# Side-chain swaps in an antibody against a nitrite reductase subunit

The target was the small subunit of NAD(P)H nitrite reductase from Marinomonas, or possibly one domain of it. The site was a mostly loop-built surface, rich in glutamate and glutamine, with exposed leucines and backbone groups.

Target: MTTRWTVLCEQADLIEGAGIAAMLDGQQLALFYVPESEQKVFAISNWDPIGKANVLSRGLLANLKDQWSVASPLYKQHYELLSGQCLEEEGVQIPTWSVKLETGKVLVACE

Starting antibody Fv: VH: EVKLVESGGGLVKPGGSLKLSCAASGFTFSEYAMSWIRQTPEKRLEWVATINFISGSAYYPDSVKGRFTISKDNARNTLYLQMSSLRSGDTALYYCTRGRSLPYGFDVWGQGTTVTVSS VL: DVLMTQTPLSLPVSLGDQASISCRSSQSLQVSNGISLLEWYLQKPGQSPKLLIYKASNRASGVPDRFSGSGSGTDFTLKISRVEAEDLGVYYCFQVKQPPRTFGSGTKLEIK

A model of the two together, with the target as the first chain:
Amino acid sequence: MTTRWTVLCEQADLIEGAGIAAMLDGQQLALFYVPESEQKVFAISNWDPIGKANVLSRGLLANLKDQWSVASPLYKQHYELLSGQCLEEEGVQIPTWSVKLETGKVLVACE
Amino acid sequence: EVKLVESGGGLVKPGGSLKLSCAASGFTFSEYAMSWIRQTPEKRLEWVATINFISGSAYYPDSVKGRFTISKDNARNTLYLQMSSLRSGDTALYYCTRGRSLPYGFDVWGQGTTVTVSS
Amino acid sequence: DVLMTQTPLSLPVSLGDQASISCRSSQSLQVSNGISLLEWYLQKPGQSPKLLIYKASNRASGVPDRFSGSGSGTDFTLKISRVEAEDLGVYYCFQVKQPPRTFGSGTKLEIK
């Protein structure tokens, strides 16, 4: 199993406590910069499967007992940033990616 | 001190009904998903119901869906399980549980209340 | 439904031994980013179950570091590096990825 790291953007493109949209191989991602978290950065699908739109980068971050989530701007349901699991609806999950900060760059893990 | 105390168990005939209660203390009850888990006489654990604290939606396996209803009374810090059309297979020790973090982990369990369905 | 198979059903040990308990799921429990939604519980004699491990490898608060969880996808292992008397009881794995949530049948850790 070999992990390939791809540059998504510069660290300077990130906005503390907010999301930005990014593209990876035709897929829209939402990136979140949370410096106080262990992971520092998170990448999730920008697609909200309940709201049926690419909007999660515009969502409001929430911290519940050291679990970070984003609330969709459309219907306010929350997706946990690490696992992609919807907090309100059993069995609803969205894709997530491993990301890291390295030498001023945001890198994403690909297969 | 976080605590969950179940009550309302007992002996009931097949086809009967019973309502279990779980009194919660030591935490902000409205902020947690709550669940019922049962342990059969054979020591198998079975998930029975969960109520989501954000949406208020209830979830059940097919084995109890339509017969059991989970509910929360946030004002009284109490979780309920209304059981109807009881069968011998529902005989178990019923635990009240709190989710550790949404959506992971049952980090607090009560001591359980026993339901016996027997003719 | 996701079937959870635990082996062995009974594990006799001497105090101080390493113990290893296996759990296999009939479907992958992996979500994106390599995280697997599997939990481990210990039920000591006469007590309620207690959470040991979540997300396959994360120890719950207050759980000693002699407990470790590993594995991903469909194959998971709980290891105890040196068994103590307080570790005796029944261990259950539990999947929370696919409703309905399901437990394994249990592994009893007991003295030889």

All structures and binding effects here were model predictions, and experiments might disagree. Numbering runs sequentially along each chain, without an antibody numbering scheme. Antibody residues are labelled heavy-chain or light-chain, and the residues they contact belong to the target.

## The third loops and heavy-chain CDR-H2

The first variant was heavy-chain L102A + light-chain P99L. The leucine had rested on target L87 and hydrogen-bonded to Q67 through its backbone, while the proline lay against E90 and G91. Predicted binding was essentially unchanged, so the starting design remained the running best. The alanine only grazed the target, and the new leucine kept E90. Hydrogen bonds gained by heavy-chain N52 and S101 may have offset the losses, which included one from heavy-chain Y59.

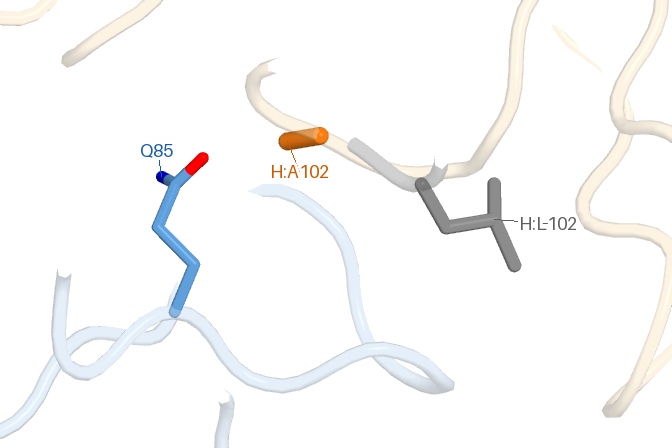
Heavy-chain L102A near target Q85, with the old binder laid onto the new pose; close-ups show old side chains gray, new ones orange and target residues blue. In every panel, a dashed line is a polar contact in that particular model; the text counts only contacts that most of the models share.

Heavy-chain F53Y + S55R replaced a phenylalanine with no consistent contact and a serine that lay against target E88, hydrogen-bonding to its backbone. The pair left predicted binding about level and was not kept. The tyrosine brushed L64 and K65, while the arginine stayed against E88 and reached the backbone of Y75. Heavy-chain S57 took over the bond to E88, suggesting an even trade.

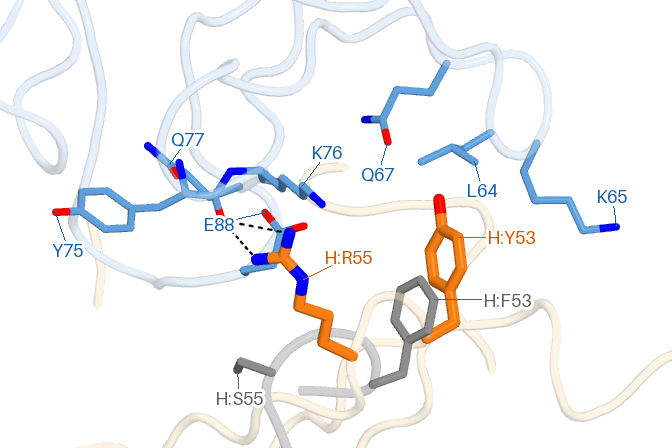
Heavy-chain F53Y + S55R with target L64, K65, Y75 and E88.

Heavy-chain F53K + Y104I changed the same phenylalanine along with a tyrosine that leaned on target Q67 and hydrogen-bonded to E80. This was predicted to impair binding severely. No reliable complex emerged, so there were no new contacts to read, and this variant alone could not separate the two swaps.

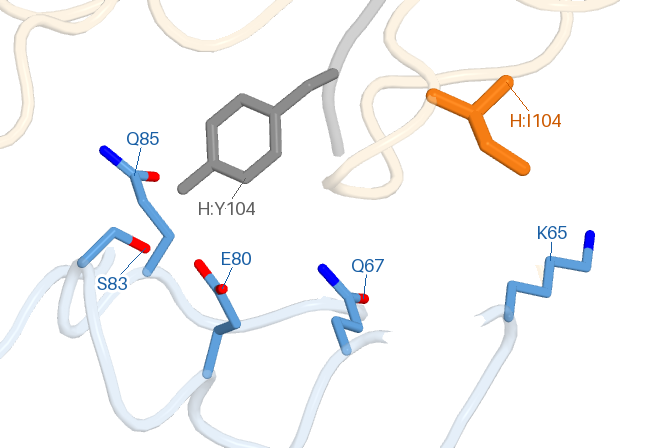
Heavy-chain Y104I near target Q67, E80 and Q85.

## CDR-H3 and the light-chain CDR-L1 loop

In heavy-chain R100Y + light-chain N33Q, the arginine had only skimmed target K65, and the asparagine had sat against S98. Together the swaps were predicted to boost binding, and both entered the running best. The tyrosine found no consistent partner in this model, and the glutamine lightly touched S98, A109 and E111. Such faint contacts explained little. Removing a positive charge near K65 might have helped, but neither swap could be credited separately.

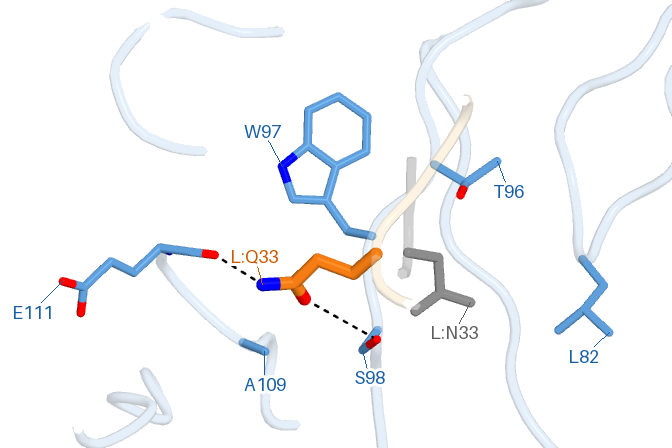
Light-chain N33Q near target T96, S98, A109 and E111.

Light-chain S32R replaced a serine that nestled against target T96 and hydrogen-bonded to it. The arginine was predicted to diminish binding and was dropped. It lay on L82 instead, without the T96 bond or a salt bridge. A long, charged side chain probably fitted poorly where the loop ran so close to the target.

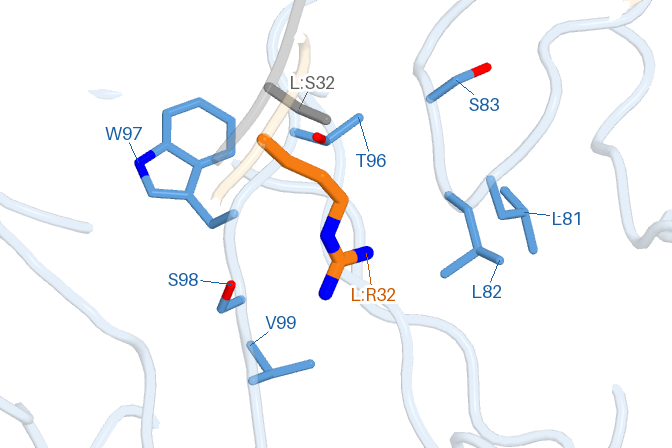
Light-chain S32R among target L82, S83 and T96.

## CDR-H2 and CDR-L2

Heavy-chain N52L altered an asparagine that hydrogen-bonded to the backbone of target L87 and lay against E88. Binding was predicted to diminish sharply, and no dependable pose was found. Leucine is about the size of asparagine but has no polar side-chain group, so the amide's bond to the backbone was probably what mattered.

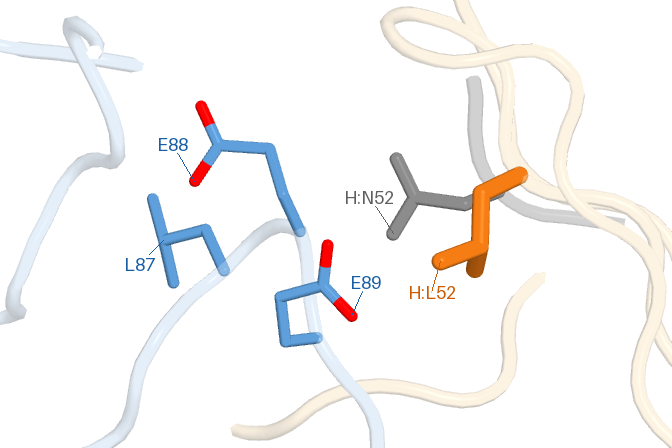
Heavy-chain N52L beside target L87, E88 and E89, with the variant laid onto the earlier design's pose.

Light-chain K55 formed a salt bridge with target E80 in the running best. Swapping it for arginine, K55R, was predicted to improve binding and was carried forward. The salt bridge survived and hydrogen bonds to S83 and Q85 appeared, although light-chain V31 lost touch with S83. Arginine's broad guanidinium group can serve several acceptors at once, which likely suited this polar cluster.

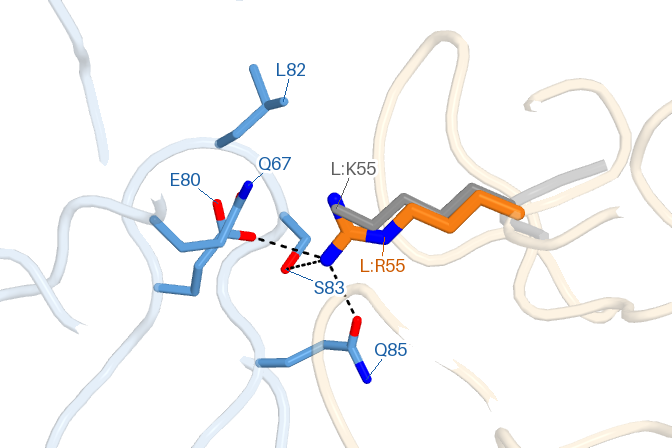
Light-chain K55R with target E80, S83 and Q85.

## CDR-H3 and CDR-L1 around target K65 and S83

Next came heavy-chain Y100D + Y104V. By this stage the first tyrosine rested on target K65, while the second no longer had a consistent contact. The prediction hardly moved, and both tyrosines stayed. Neither replacement engaged the target, and the aspartate made no salt bridge with K65. Apparently neither ring was essential in this background.

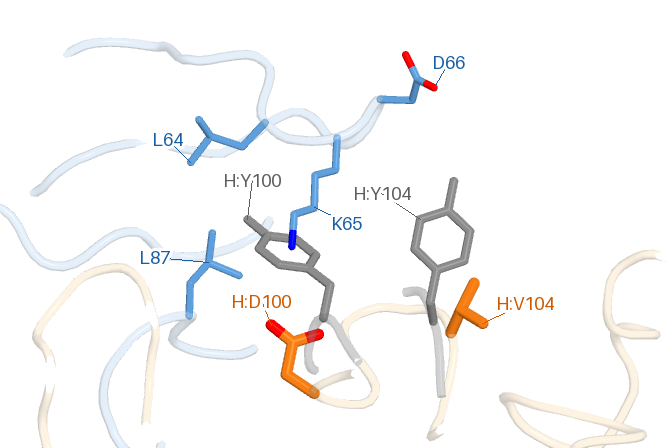
Heavy-chain Y100D + Y104V near target L64, K65, D66 and L87.

Light-chain S32G removed the side chain of a serine that was now hydrogen-bonding to the backbone of target L82. This swap was predicted to boost binding and joined the running best. The glycine made a backbone-to-backbone hydrogen bond with S83, light-chain V31 settled on Q85, and light-chain Q33 bonded to the backbone of T96. Glycine's small size and flexibility probably let the loop seat more closely, consistent with arginine's poor showing here.

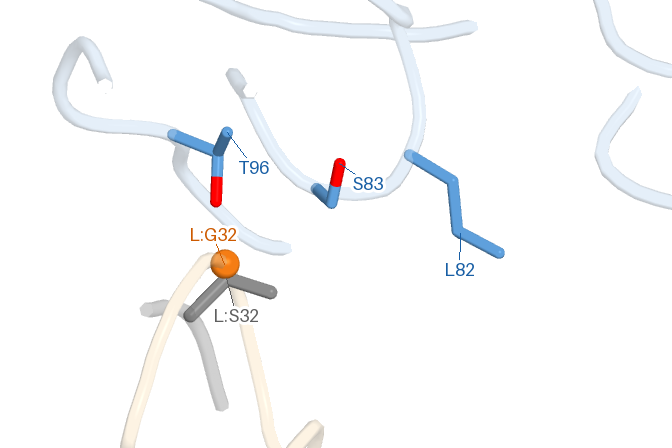
Light-chain S32G with target L82, S83 and T96.

Light-chain I35R put a charge in place of an isoleucine that lay against target L82 and S83. It was predicted to impair binding heavily, even though the arginine kept both contacts and added a salt bridge to E80. Light-chain R55 lost its bond to Q85, and light-chain V31 and K97 let go of Q93. A second arginine at E80 may have crowded the first and shifted the surrounding loops.

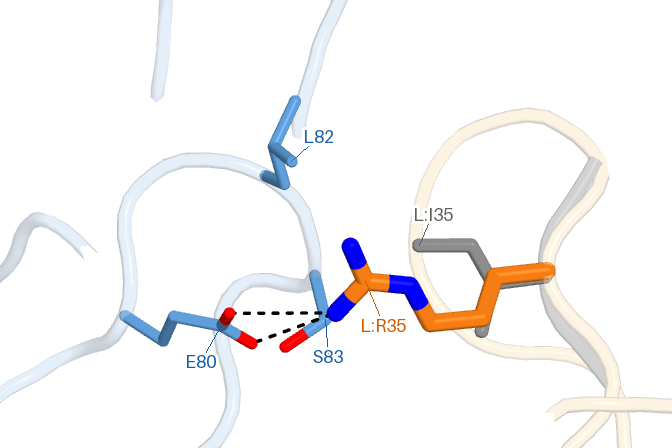
Light-chain I35R with target E80, L82 and S83.

## CDR-H2 and the tip of CDR-L1

Heavy-chain S55, still lying against target E88, was changed in S55H. Binding was predicted to diminish, so the serine stayed. The histidine held no consistent contact. Size alone seemed an unlikely cause, since arginine had been tolerated alongside F53Y. More plausibly, the rigid ring could not stay against E88 as the small serine and flexible arginine had.

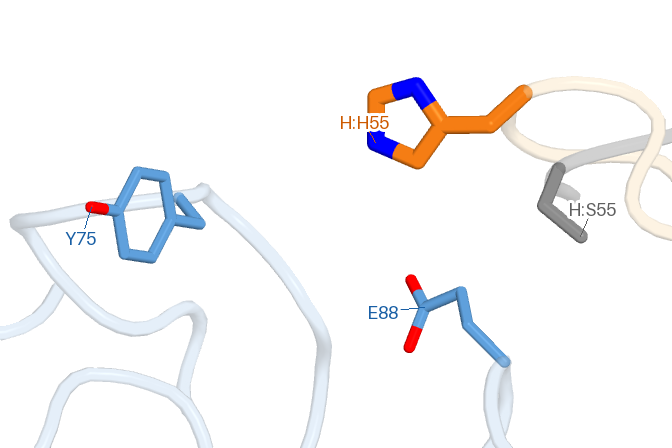
Heavy-chain S55H near target Y75 and E88.

Light-chain G32Y placed a ring on the glycine whose backbone bonded to that of target S83. The swap was predicted to impair binding greatly. The tyrosine lay across I94, P95 and T96, but the S83 bond disappeared, light-chain Q33 rearranged, and light-chain V31 and R55 both lost Q85. As with arginine, bulk here appeared to displace the loop, and the added surface contact did not compensate.

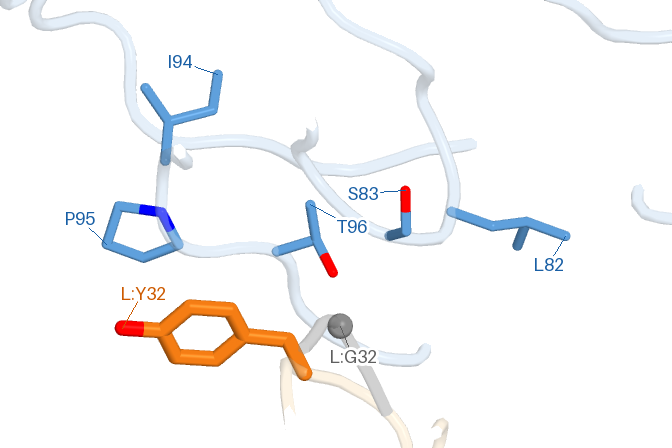
Light-chain G32Y with target S83, I94, P95 and T96.

## The heavy-chain loops around target K65 and L87

Heavy-chain F53K was then tried alone, on a phenylalanine that still had no consistent target contact. By itself it was predicted to diminish binding drastically, leaving no trustworthy pose. It could therefore have accounted for the earlier result with Y104I. The contacts offered no explanation, but since tyrosine had been tolerated, an aromatic ring may have supported the loop, or lysine may have been repelled by target K65.

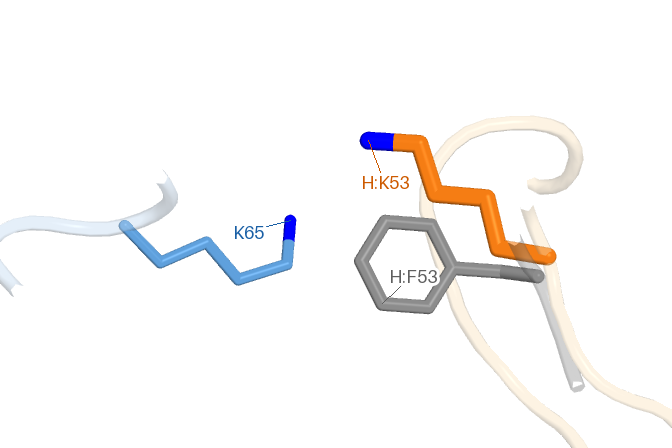
Heavy-chain F53K near target K65, with the variant laid onto the earlier design's pose.

Heavy-chain E31D shortened the acid that formed a salt bridge with target K65. Predicted binding stayed much the same, and the glutamate was retained. The aspartate made only glancing contact with the lysine. The bridge probably contributed little, as is common for solvent-exposed charge pairs, or a nearby negative charge was enough.

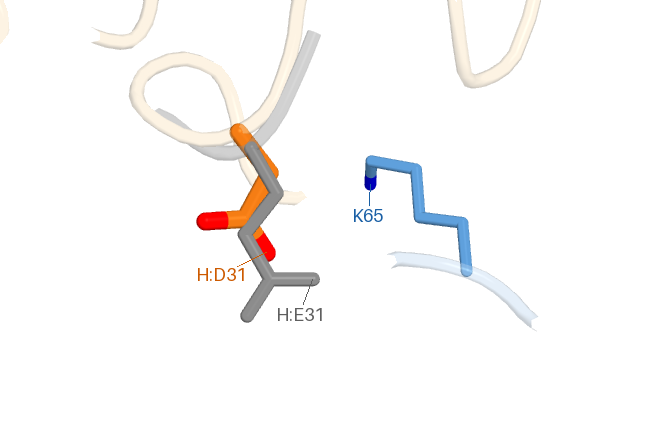
Heavy-chain E31D beside target K65.

Heavy-chain L102Y enlarged the leucine resting on target L87. No clear change in binding was predicted, and the running best stood. The tyrosine kept that contact and added hydrogen bonds to the backbone of L87 and E88, which perhaps only repaid the cost of displacing water. Together with the earlier alanine variant, this suggested a permissive position.

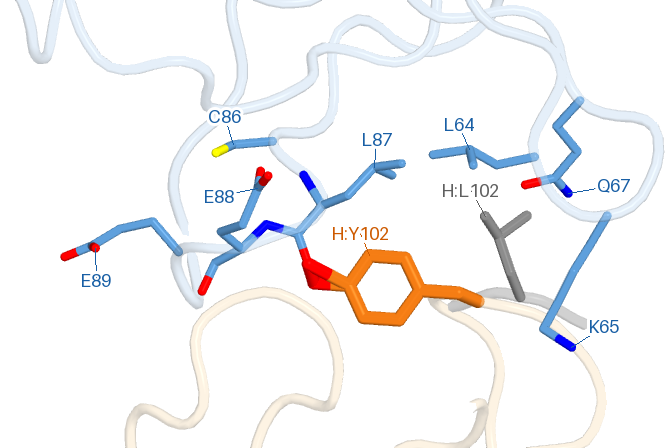
Heavy-chain L102Y with target L87, E88 and E89.

Heavy-chain N52G removed the amide that bonded to the backbone of target L87 and lay against E88. This was predicted to impair binding severely. The glycine scarcely reached E88 and E89, and across the interface light-chain V31 lost Q85 and Q93 while light-chain G32 lost its S83 bond. With leucine and glycine both faring badly, the asparagine's hydrogen bond looked like an anchor for the whole pose.

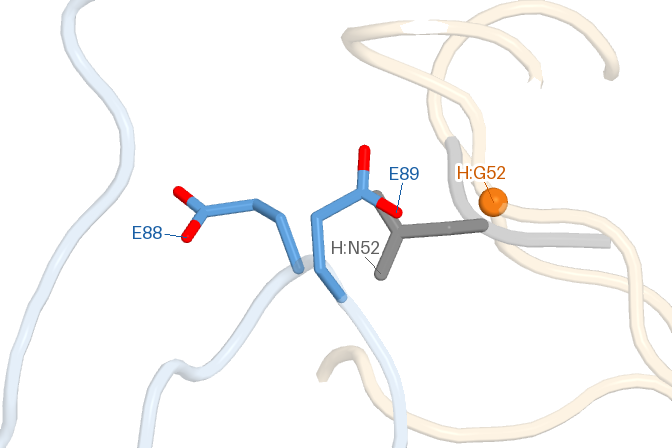
Heavy-chain N52G near target E88 and E89, with the old binder laid onto the new pose.

## CDR-L1 against the target glutamines

Light-chain V31Q exchanged a valine tucked against target Q85 and Q93 for a longer, polar residue. Binding was predicted to diminish substantially. The glutamine kept Q93 and bonded to the backbone of S83 and I94, and heavy-chain S55 and S101 gained hydrogen bonds too. However, light-chain G32 lost its S83 bond, and light-chain Q33 lost T96 and W97. The new bonds apparently came at the expense of the loop's close fit.

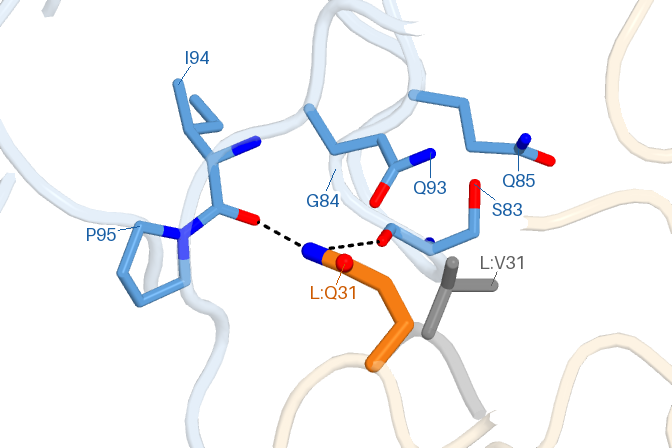
Light-chain V31Q with target S83, Q85, Q93 and I94.

## What this target wants from a binder

The best design overall carried heavy-chain R100Y and light-chain S32G + N33Q + K55R. It was predicted to bind far better than the starting antibody, with a confidently modelled interface.

Final Fv: VH: EVKLVESGGGLVKPGGSLKLSCAASGFTFSEYAMSWIRQTPEKRLEWVATINFISGSAYYPDSVKGRFTISKDNARNTLYLQMSSLRSGDTALYYCTRGYSLPYGFDVWGQGTTVTVSS VL: DVLMTQTPLSLPVSLGDQASISCRSSQSLQVGQGISLLEWYLQKPGQSPKLLIYRASNRASGVPDRFSGSGSGTDFTLKISRVEAEDLGVYYCFQVKQPPRTFGSGTKLEIK

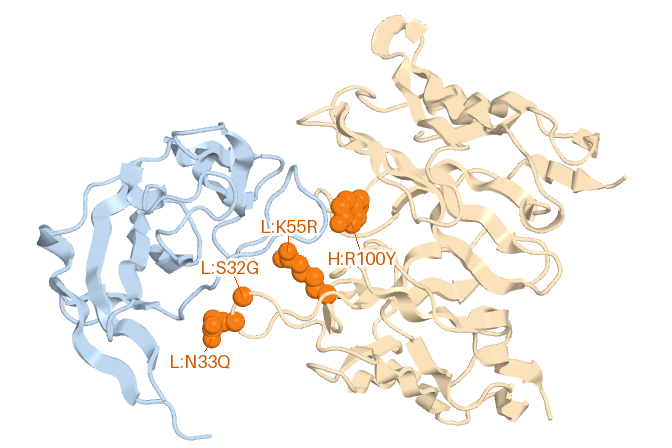
The whole final complex, with the target pale blue, the binder pale orange and side chains that differ from the start as orange spheres.

Along target L87 and E88, the predictions favored asparagine at heavy-chain 52 to bond with the backbone, an aromatic residue at 53, and serine over histidine at 55. Heavy-chain I54 and Y59 and light-chain R101 also held this stretch through E90, but were never varied. Heavy-chain 31, 100, 102 and 104 looked more forgiving, though some were changed only in pairs.

On the light-chain side, they favored a compact CDR-L1: valine at 31 against target Q85 and Q93, glycine at 32 for the backbone bond to S83, and nonpolar isoleucine at 35 on L82. Light-chain Q33 lay along target T96 to S98, though its benefit was never isolated. Target E80 was best served by arginine at light-chain 55, which also reached Q85.

The predictions disfavored removing the heavy-chain 52 amide, lysine at heavy-chain 53, bulk at light-chain 32, and longer polar or charged residues at light-chain 31 and 35. An extra hydrogen bond or salt bridge did not pay off when it came with the loss of neighboring contacts.